# Shaping a minibinder against a bacterial ABM domain protein

The starting design is an 89-residue minibinder whose three helices lie against a helical stretch and a neighbouring strand of its target, a bacterial ABM domain-containing protein. All structures and outcomes here are computed predictions, plausible but untested by experiment.

Target sequence: MIYVIATIELEPGSREQFLAAFHALVPLVHAEQGCLEYGPAIDVATGLGPQLPLRSNVVTVMEKWESIEALKTHLIAPHMDEYRTKVSDIVLGMQLQVVEPA

Starting binder sequence: SLAKLSTEERWKLVDKLVSENAVKYAEEVIKGVEKRLGRKLTEKQKEEVRKSVEFQMNFNFALMIENPEAARAILHRLMLHLYRKFKAQ

Co-folded model of the target and the binder:
């Protein structure tokens, strides 16, 4: 079992458009073999001192997969290609963290 | 044609085409940004361009391989984004 955190940087002002496309993607990813958790998140203000500054043009994707093989299959699934086409003009970057329970 | 590839075949193809083209595309984007800025980029900024090009090629692989005009459009949008970013620095 692995945790995946994707940090997606978006064209300013495009986050709602991105989330609409992403919400349509989520049920398709949940149906993939080996998907345990998959969903978008945005920064939320808490007032906690250790919290980093809020990022208005970022979506964080919170994921859990049974294996690295399941993750690799997911990334090239046809519905992922369709999603990327829909958001190709607004996704500027992404960082991926892949971690396991310690 | 991508739909007919196994997972391993798809990842091997992605790795091959990125490694073959990323340097060329990054140099094209660097030149486009420098032309619009009217100055040279720093080595740190050039590295950011290279990473951004590699990201776009990996993210948009299916679109870029199947449609050369889409590939040009993606790289042009990236160039404009990085120009705006570096202009503000």
């Amino acid at each position: 079992m692995i945790y995946v955190i994707a940090t997606i940087e978006l064209e300013p002002g495009s986050r709602e458009q991105f989330l609409a496309a992403f919400h349509a993607l989520v049920p398709l990813v949940h149906a993939e073999q080996g998907c345990l958790e998959y969903g978008p998140a945005i920064d939320v203000a808490t007032g906690l001192g250790p919290q980093l500054p809020l990022r208005s043009n970022v979506v964080t994707v919170m994921e859990k997969w049974e294996s690295i093989e399941a993750l690799k299959t997911h990334l090239i699934a046809p519905h992922m290609d369709e999603y990327r086409t829909k958001v190709s003009d607004i996704v500027l970057g992404m960082q991926l963290q892949v971690v396991e329970p310690a | 044609s991508l739909a007919k590839l196994s997972t391993e075949e798809r990842w091997k193809l992605v790795d091959k085409l990125v490694s073959e083209n990323a340097v060329k595309y990054a140099e094209e984007v660097i030149k486009g940004v420098e032309k619009r800025l009217g100055r040279k980029l720093t080595e740190k900024q050039k590295e950011e361009v290279r990473k951004s090009v590699e990201f776009q090629m990996n993210f948009n692989f299916a679109l870029m391989i199947e449609n050369p005009e889409a590939a040009r459009a993606i790289l042009h949008r990236l160039m404009l984004h990085l120009y705006r970013k570096f202009k503000a620095q």

On the binder's first helix, Thr7, Arg10 and Trp11 gather around target Ile76, and Arg10 forms a salt bridge with target Asp81. The second helix lays Phe55 along the target strand and sets Phe59 against target Tyr83, Arg84, Val87 and Val91. The third reaches target Asp89, Leu92 and Glu11.

## The Ile76 patch and the binder's aromatic side chains

Binder Val14, on the first helix, has no steady contact with the target. Does Val14Lys make binding tighter, looser or the same?

Much tighter, by prediction, and this mutant becomes the best design so far. Lys14 lies against target Ile76, as binder Phe61 now does, while binder Arg10 gains target Pro78 and no longer sits near the like charge of target Arg84. Lysine's long hydrocarbon stem probably reaches a surface that valine cannot, leaving its charged tip in water.

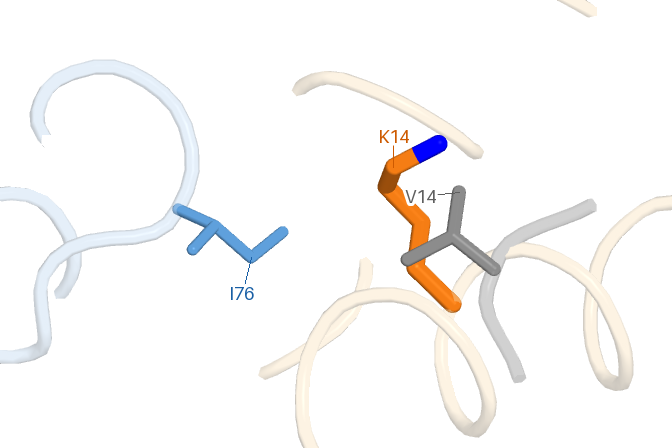
Val14Lys beside target Ile76, with the old side chain gray, the new one orange and the target blue. The close-ups each come from a single predicted structure, whose polar contacts are dashed; only those that persist from model to model count as bonds in the text.

Binder Thr7 and Trp11 both touch target Ile76, Trp11 also rests on target Lys72 and hydrogen-bonds to its backbone, and binder Gln56 bonds to the backbone of target Val91. Do Thr7Gln, Trp11Tyr and Gln56Tyr together affect binding at all?

Yes, they are predicted to weaken it greatly. Gln7 keeps the Ile76 contact, but Tyr11 only grazes that residue and Tyr56 finds no steady partner. Losing both backbone hydrogen bonds may matter, though no single change can be blamed.

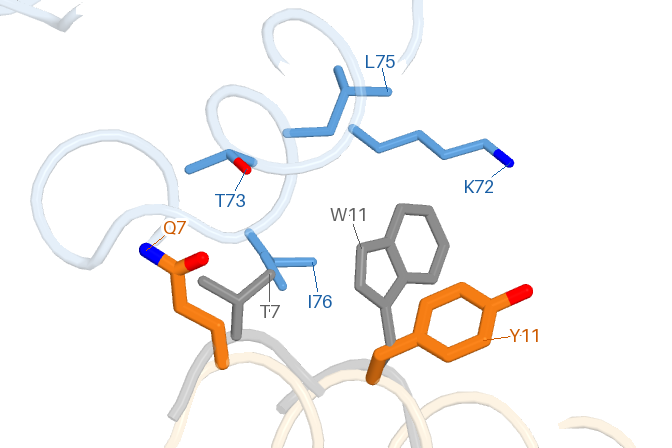
Trp11Tyr and Thr7Gln with target Lys72, Thr73, Leu75 and Ile76.

On the binder's second helix, Phe55 covers target Val91 through Met94, Asn60 brushes target Arg84 and Ser88, and Phe61 meets target Ile76. Could Phe55Met, Asn60Gln and Phe61Leu give a tighter hold?

No, the modelled hold is far looser. Met55 shifts along the strand to target Gly93, Met94 and Gln95, Gln60 meets Ser88, and Leu61 loses Ile76. Giving up the two broad rings probably costs more than the new contacts return.

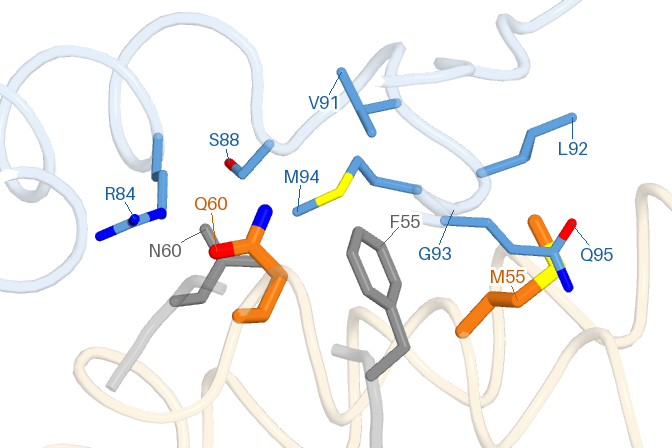
Phe55Met and Asn60Gln with target Arg84, Ser88 and Val91 through Gln95.

Binder Arg10 engages target Ile76, Pro78 and Asp81, binder Phe59 sits among target Tyr83, Arg84, Val87 and Val91, and binder Leu63 skims target Thr85 and Ser88. Would binding suffer with Arg10Met, Phe59Ile and Leu63Trp?

Yes, severely, according to the prediction. The mutant cannot be placed reliably on the target, so its contacts are unknown. Removing a salt bridge and a central ring at once is a plausible cause.

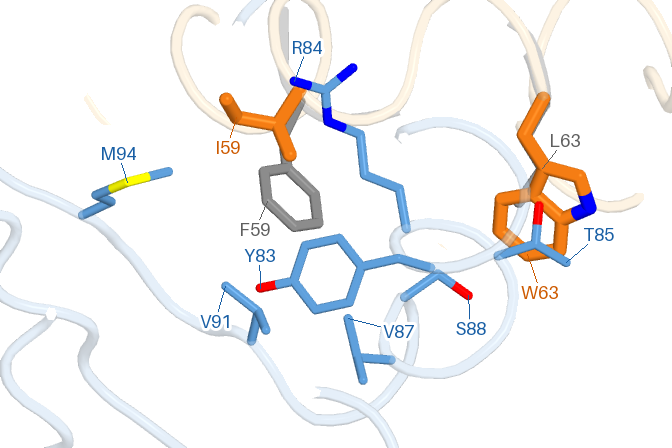
Phe59Ile and Leu63Trp, laid onto the earlier design's pose, near target Tyr83, Arg84, Thr85, Val87, Ser88 and Val91.

Binder Lys14 leans on target Ile76. How is binding best described after Lys14Phe?

As heavily impaired, in the model. Phe14 makes no lasting target contact, and binder Arg10 loses target Pro78. Since valine also fails to engage here, the position seems to need a long, flexible side chain, and perhaps its charge, more than hydrophobicity.

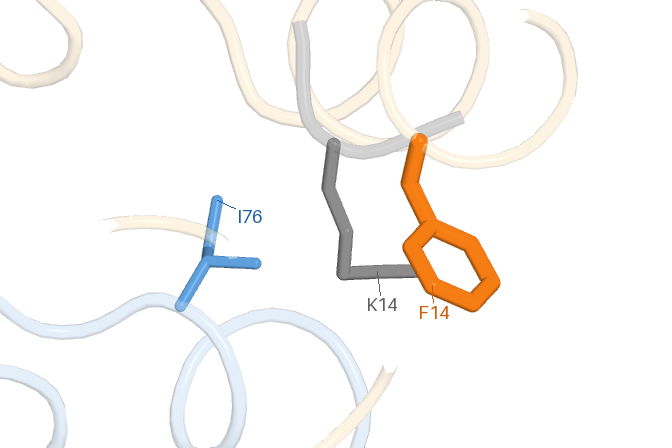
Lys14Phe beside target Ile76.

## Along the binder's second helix

Binder Asn60 lightly touches target Arg84 and Ser88, while binder Phe61 and Ala62 rest on target Ile76 and Asp81 respectively. What is the verdict on Asn60Phe, Phe61Asn and Ala62Gln: tighter, looser or the same?

Far looser, by prediction, with no trustworthy bound arrangement. Enlarging two side chains near the target while removing the ring between them may spoil the fit of this helix, but their effects cannot be separated.

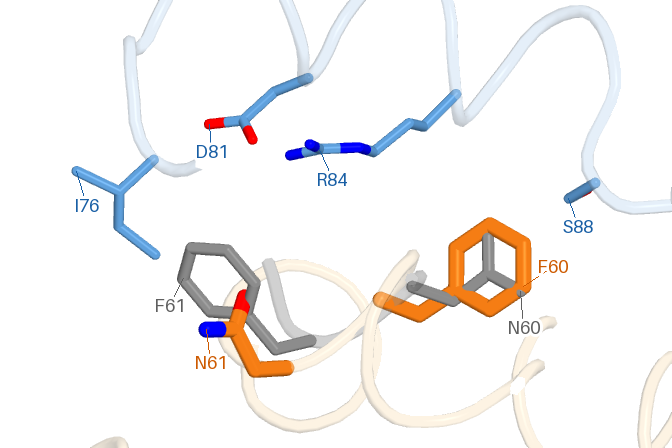
Phe61Asn and Asn60Phe, laid onto the earlier design's pose, with target Ile76, Asp81, Arg84 and Ser88.

Binder Phe59 nestles among target Tyr83, Arg84, Val87 and Val91, and its backbone hydrogen-bonds to that arginine. Does Phe59Leu do anything to binding?

Yes, it sharply weakens predicted binding, and the binder's placement becomes uncertain. Leucine is hydrophobic too, so this site probably depends on the size and flat shape of the ring.

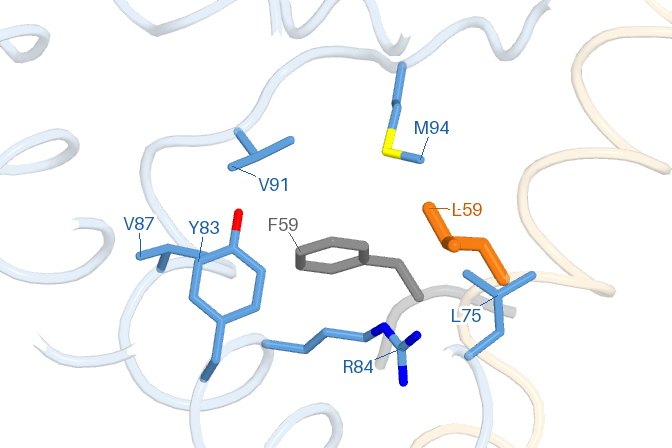
Phe59Leu with target Leu75, Tyr83, Arg84, Val87, Val91 and Met94.

Binder Asn58 has no regular partner on the target. Could Asn58Ser give a tighter hold?

Yes, the computed hold is tighter, and Ser58 joins Lys14 in the best design so far. Serine has no steady target contact either, so the contacts do not explain the gain. A smaller side chain might help the binder's own helices settle together.

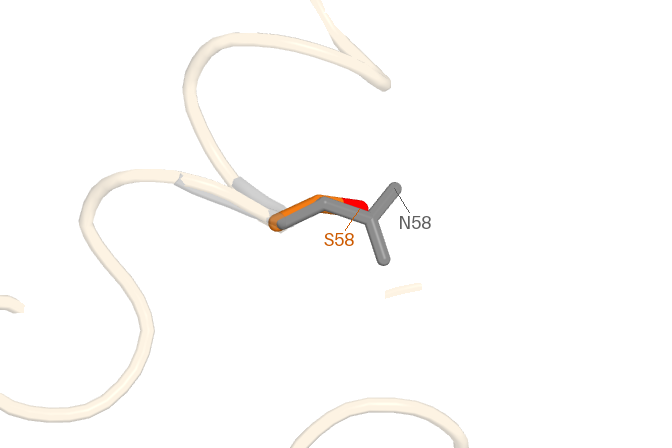
Asn58Ser, with no target residue close enough to draw.

Binder Ala62 sits against target Asp81. Would binding suffer with Ala62Asn?

Yes, it is expected to suffer badly. Asn62 adds a hydrogen bond to Asp81, but binder Lys14 and Phe61 both leave target Ile76, and binder Arg10 leaves target Pro78. The larger side chain seems to win one bond by disturbing the fit around it.

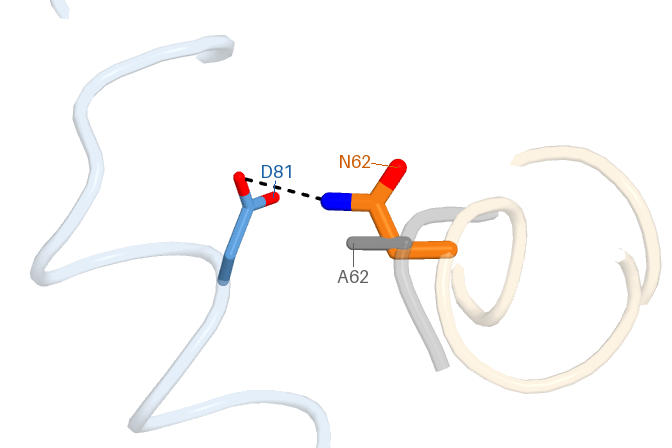
Ala62Asn beside target Asp81.

Binder Phe61 presses on target Ile76. What becomes of binding with Phe61Asn alone?

Predicted binding is impaired. Asn61 has no steady target contact, binder Lys14 also loses Ile76, and binder Arg10 gives up its hydrogen bond to that residue's backbone. A short polar amide is probably a poor cover for this hydrophobic spot.

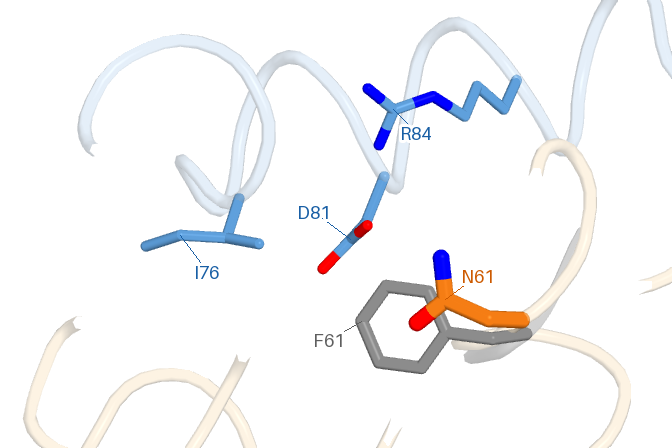
Phe61Asn with target Ile76, Asp81 and Arg84.

## The target strand, the adjoining pocket and a binder loop

Binder Gln56 hydrogen-bonds to the backbone of target Val91 and Leu92. Is binding tighter, looser or the same with Gln56Ile?

About the same, as modelled, and Gln56 stays. Ile56 lies against Leu92, so hydrophobic contact apparently makes up for the lost bonds.

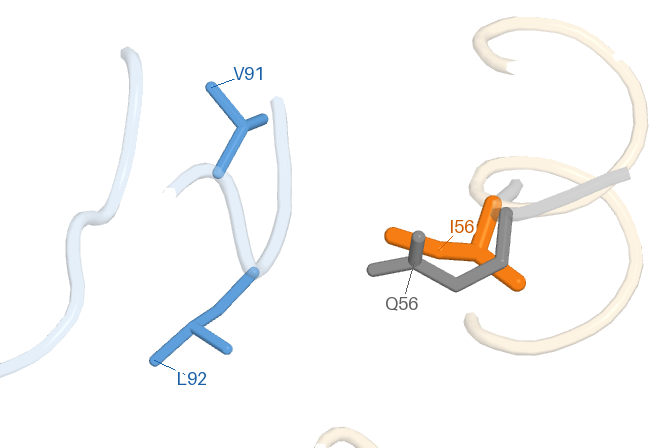
Gln56Ile with target Val91 and Leu92.

Binder Phe59 occupies the pocket formed by target Tyr83, Arg84, Val87 and Val91. Does Phe59Asp have any effect on binding?

Yes, the prediction is much weaker binding. Asp59 touches target Arg84 and forms a salt bridge with it, but abandons the rest of the pocket. A charge pair seems unable to replace the burial of a large nonpolar surface.

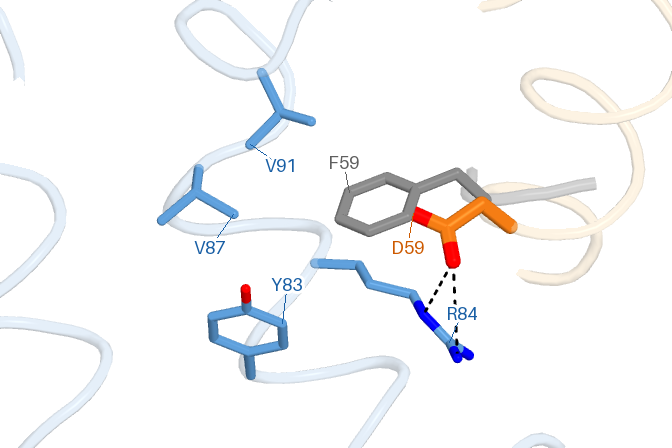
Phe59Asp with target Tyr83, Arg84, Val87 and Val91.

Binder Gly38 lies in a loop, without steady target contact. Could Gly38Lys tighten the hold?

No, the predicted hold stays similar, and the change is not kept. Lys38 is probably too far from the target to matter.

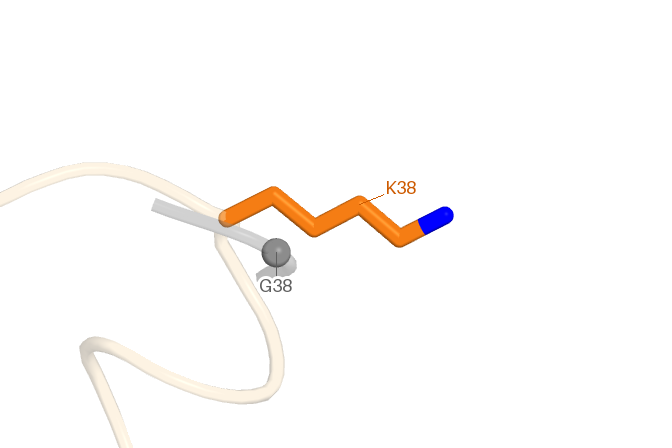
Gly38Lys, with no target residue near enough to show.

Binder Phe55 lies across target Val91, Gly93 and Met94. Would binding suffer with Phe55Leu?

Yes, the computed loss is large. Leu55 only brushes Met94, although binder Phe59 now reaches that residue. Glycine has no side chain, so the strand probably offers a flat surface that a ring covers better than branched leucine does.

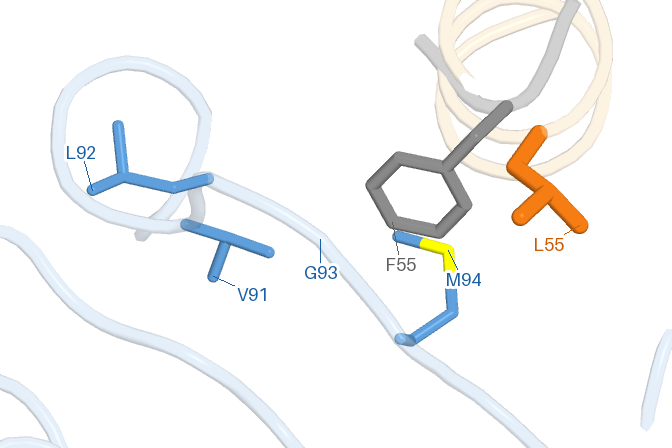
Phe55Leu with target Val91, Leu92, Gly93 and Met94.

Binder Phe55 covers that strand, binder Phe61 meets target Ile76, and binder Ala62 meets target Asp81. How does binding fare with Phe55Ile, Phe61Ser and Ala62Leu?

It is greatly impaired in the prediction, which yields no dependable bound structure. Each position has already proved sensitive to a single change, so all three may contribute.

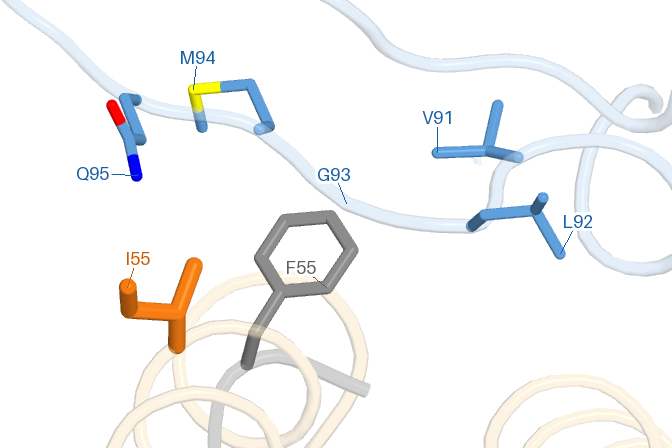
Phe55Ile with target Val91 through Gln95.

## Charged contacts and the target's helical face

Binder Arg10 bonds to the backbone of target Ile76, touches target Pro78 and pairs with target Asp81. Does Arg10Met leave binding tighter, looser or the same?

Much looser, by prediction. Met10 rests on Ile76 but loses the hydrogen bond, the salt bridge and Pro78, and binder Lys14 slips off Ile76. Methionine keeps much of arginine's length, which suggests that the charged, hydrogen-bonding tip is what counts.

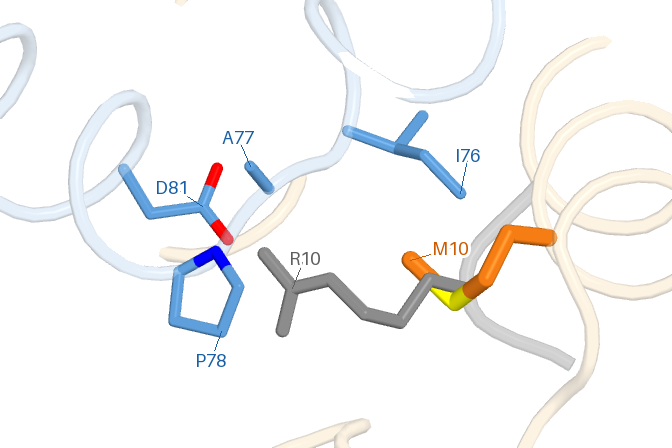
Arg10Met with target Ile76, Ala77, Pro78 and Asp81.

Binder Leu2, in a loop, has no steady target contact, binder Phe61 touches target Ile76, and His81 on the binder's third helix touches target Leu92. Do Leu2Val, Phe61Trp and His81Arg do anything to binding?

Yes, they strengthen predicted binding, and all three pass into the best design so far. Val2 grazes target Asp81, Trp61 keeps Ile76, and Arg81 keeps Leu92 while adding a salt bridge to target Glu11. The new charge pair and the larger ring are both plausible contributors, but neither is tested alone.

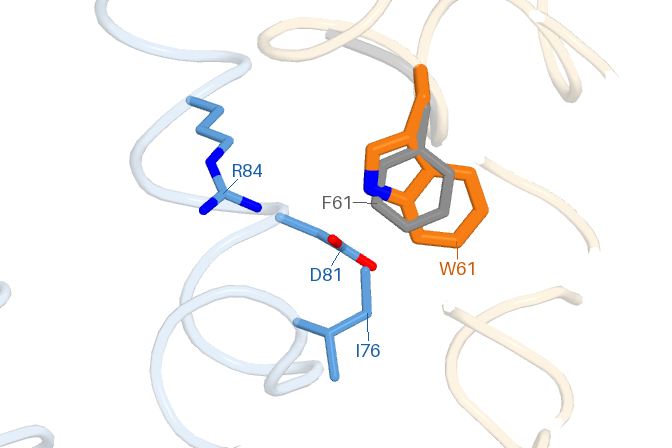
Phe61Trp with target Ile76, Asp81 and Arg84.

Binder Phe59 still contacts target Tyr83, Arg84, Val87 and Val91. Could Phe59Ala give a tighter hold?

No, the modelled hold is looser. Ala59 scarcely reaches target Arg84, though binder Ala3 picks up target Pro78. A methyl group presumably leaves most of the pocket empty.

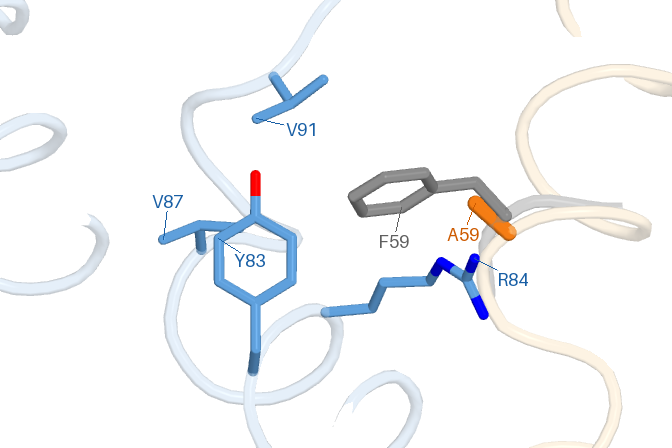
Phe59Ala with target Tyr83, Arg84, Val87 and Val91.

Binder Leu63 makes only glancing contact with target Thr85 and Ser88. Would binding suffer with Leu63Gln?

No, it is predicted to hold steady, and Leu63 is retained. Gln63 settles against Thr85, at what is probably an exposed rim that accepts either side chain.

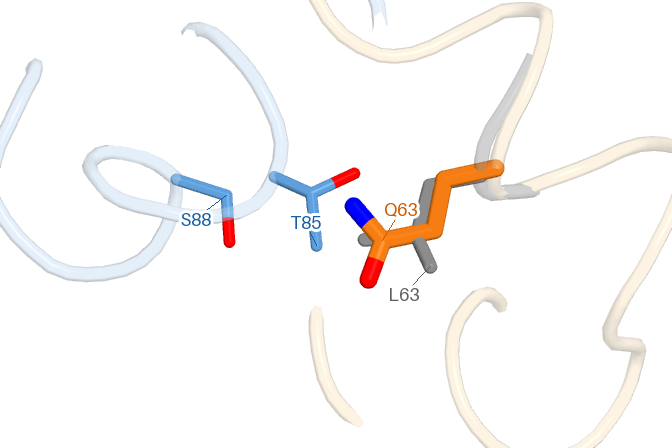
Leu63Gln with target Thr85 and Ser88.

## The interface as a whole

The best design overall carries Leu2Val, Val14Lys, Asn58Ser, Phe61Trp and His81Arg. It is predicted to bind far better than the starting design, and its interface is modelled with confidence.

Final binder sequence: SVAKLSTEERWKLKDKLVSENAVKYAEEVIKGVEKRLGRKLTEKQKEEVRKSVEFQMSFNWALMIENPEAARAILHRLMLRLYRKFKAQ

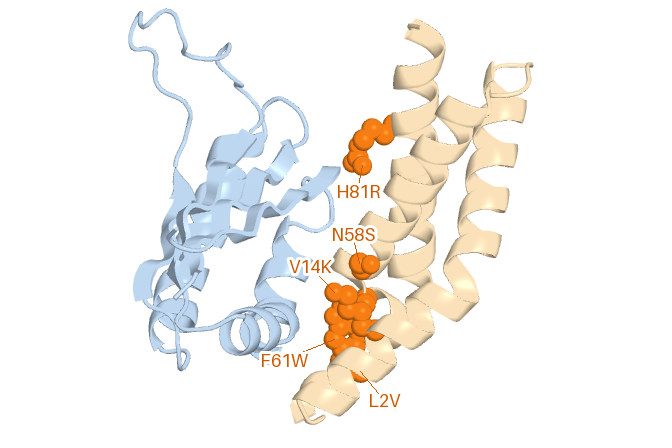
The whole final complex, with the target pale blue, the binder pale orange and side chains that differ from the start as orange spheres.

What does this target want from a binder?

The predictions favor phenylalanine at binder positions 55 and 59, one over the target strand at Gly93 and the other among target Tyr83, Arg84, Val87 and Val91. They also favor surrounding target Ile76 with binder Thr7, Trp11, a long, flexible Lys14 and an aromatic ring at 61, while binder Arg10 ties the Ile76 backbone to target Asp81. Small side chains suit binder positions 58 and 62. Arginine at binder position 81, facing target Glu11, looks useful, though it is only tested alongside other changes.

Binder positions 38, 56 and 63 show some freedom. The predictions argue against shrinking the rings at 55, 59 or 61, removing the charge at 10, putting phenylalanine at 14 or enlarging Ala62, even when the replacement offers a new hydrogen bond or salt bridge.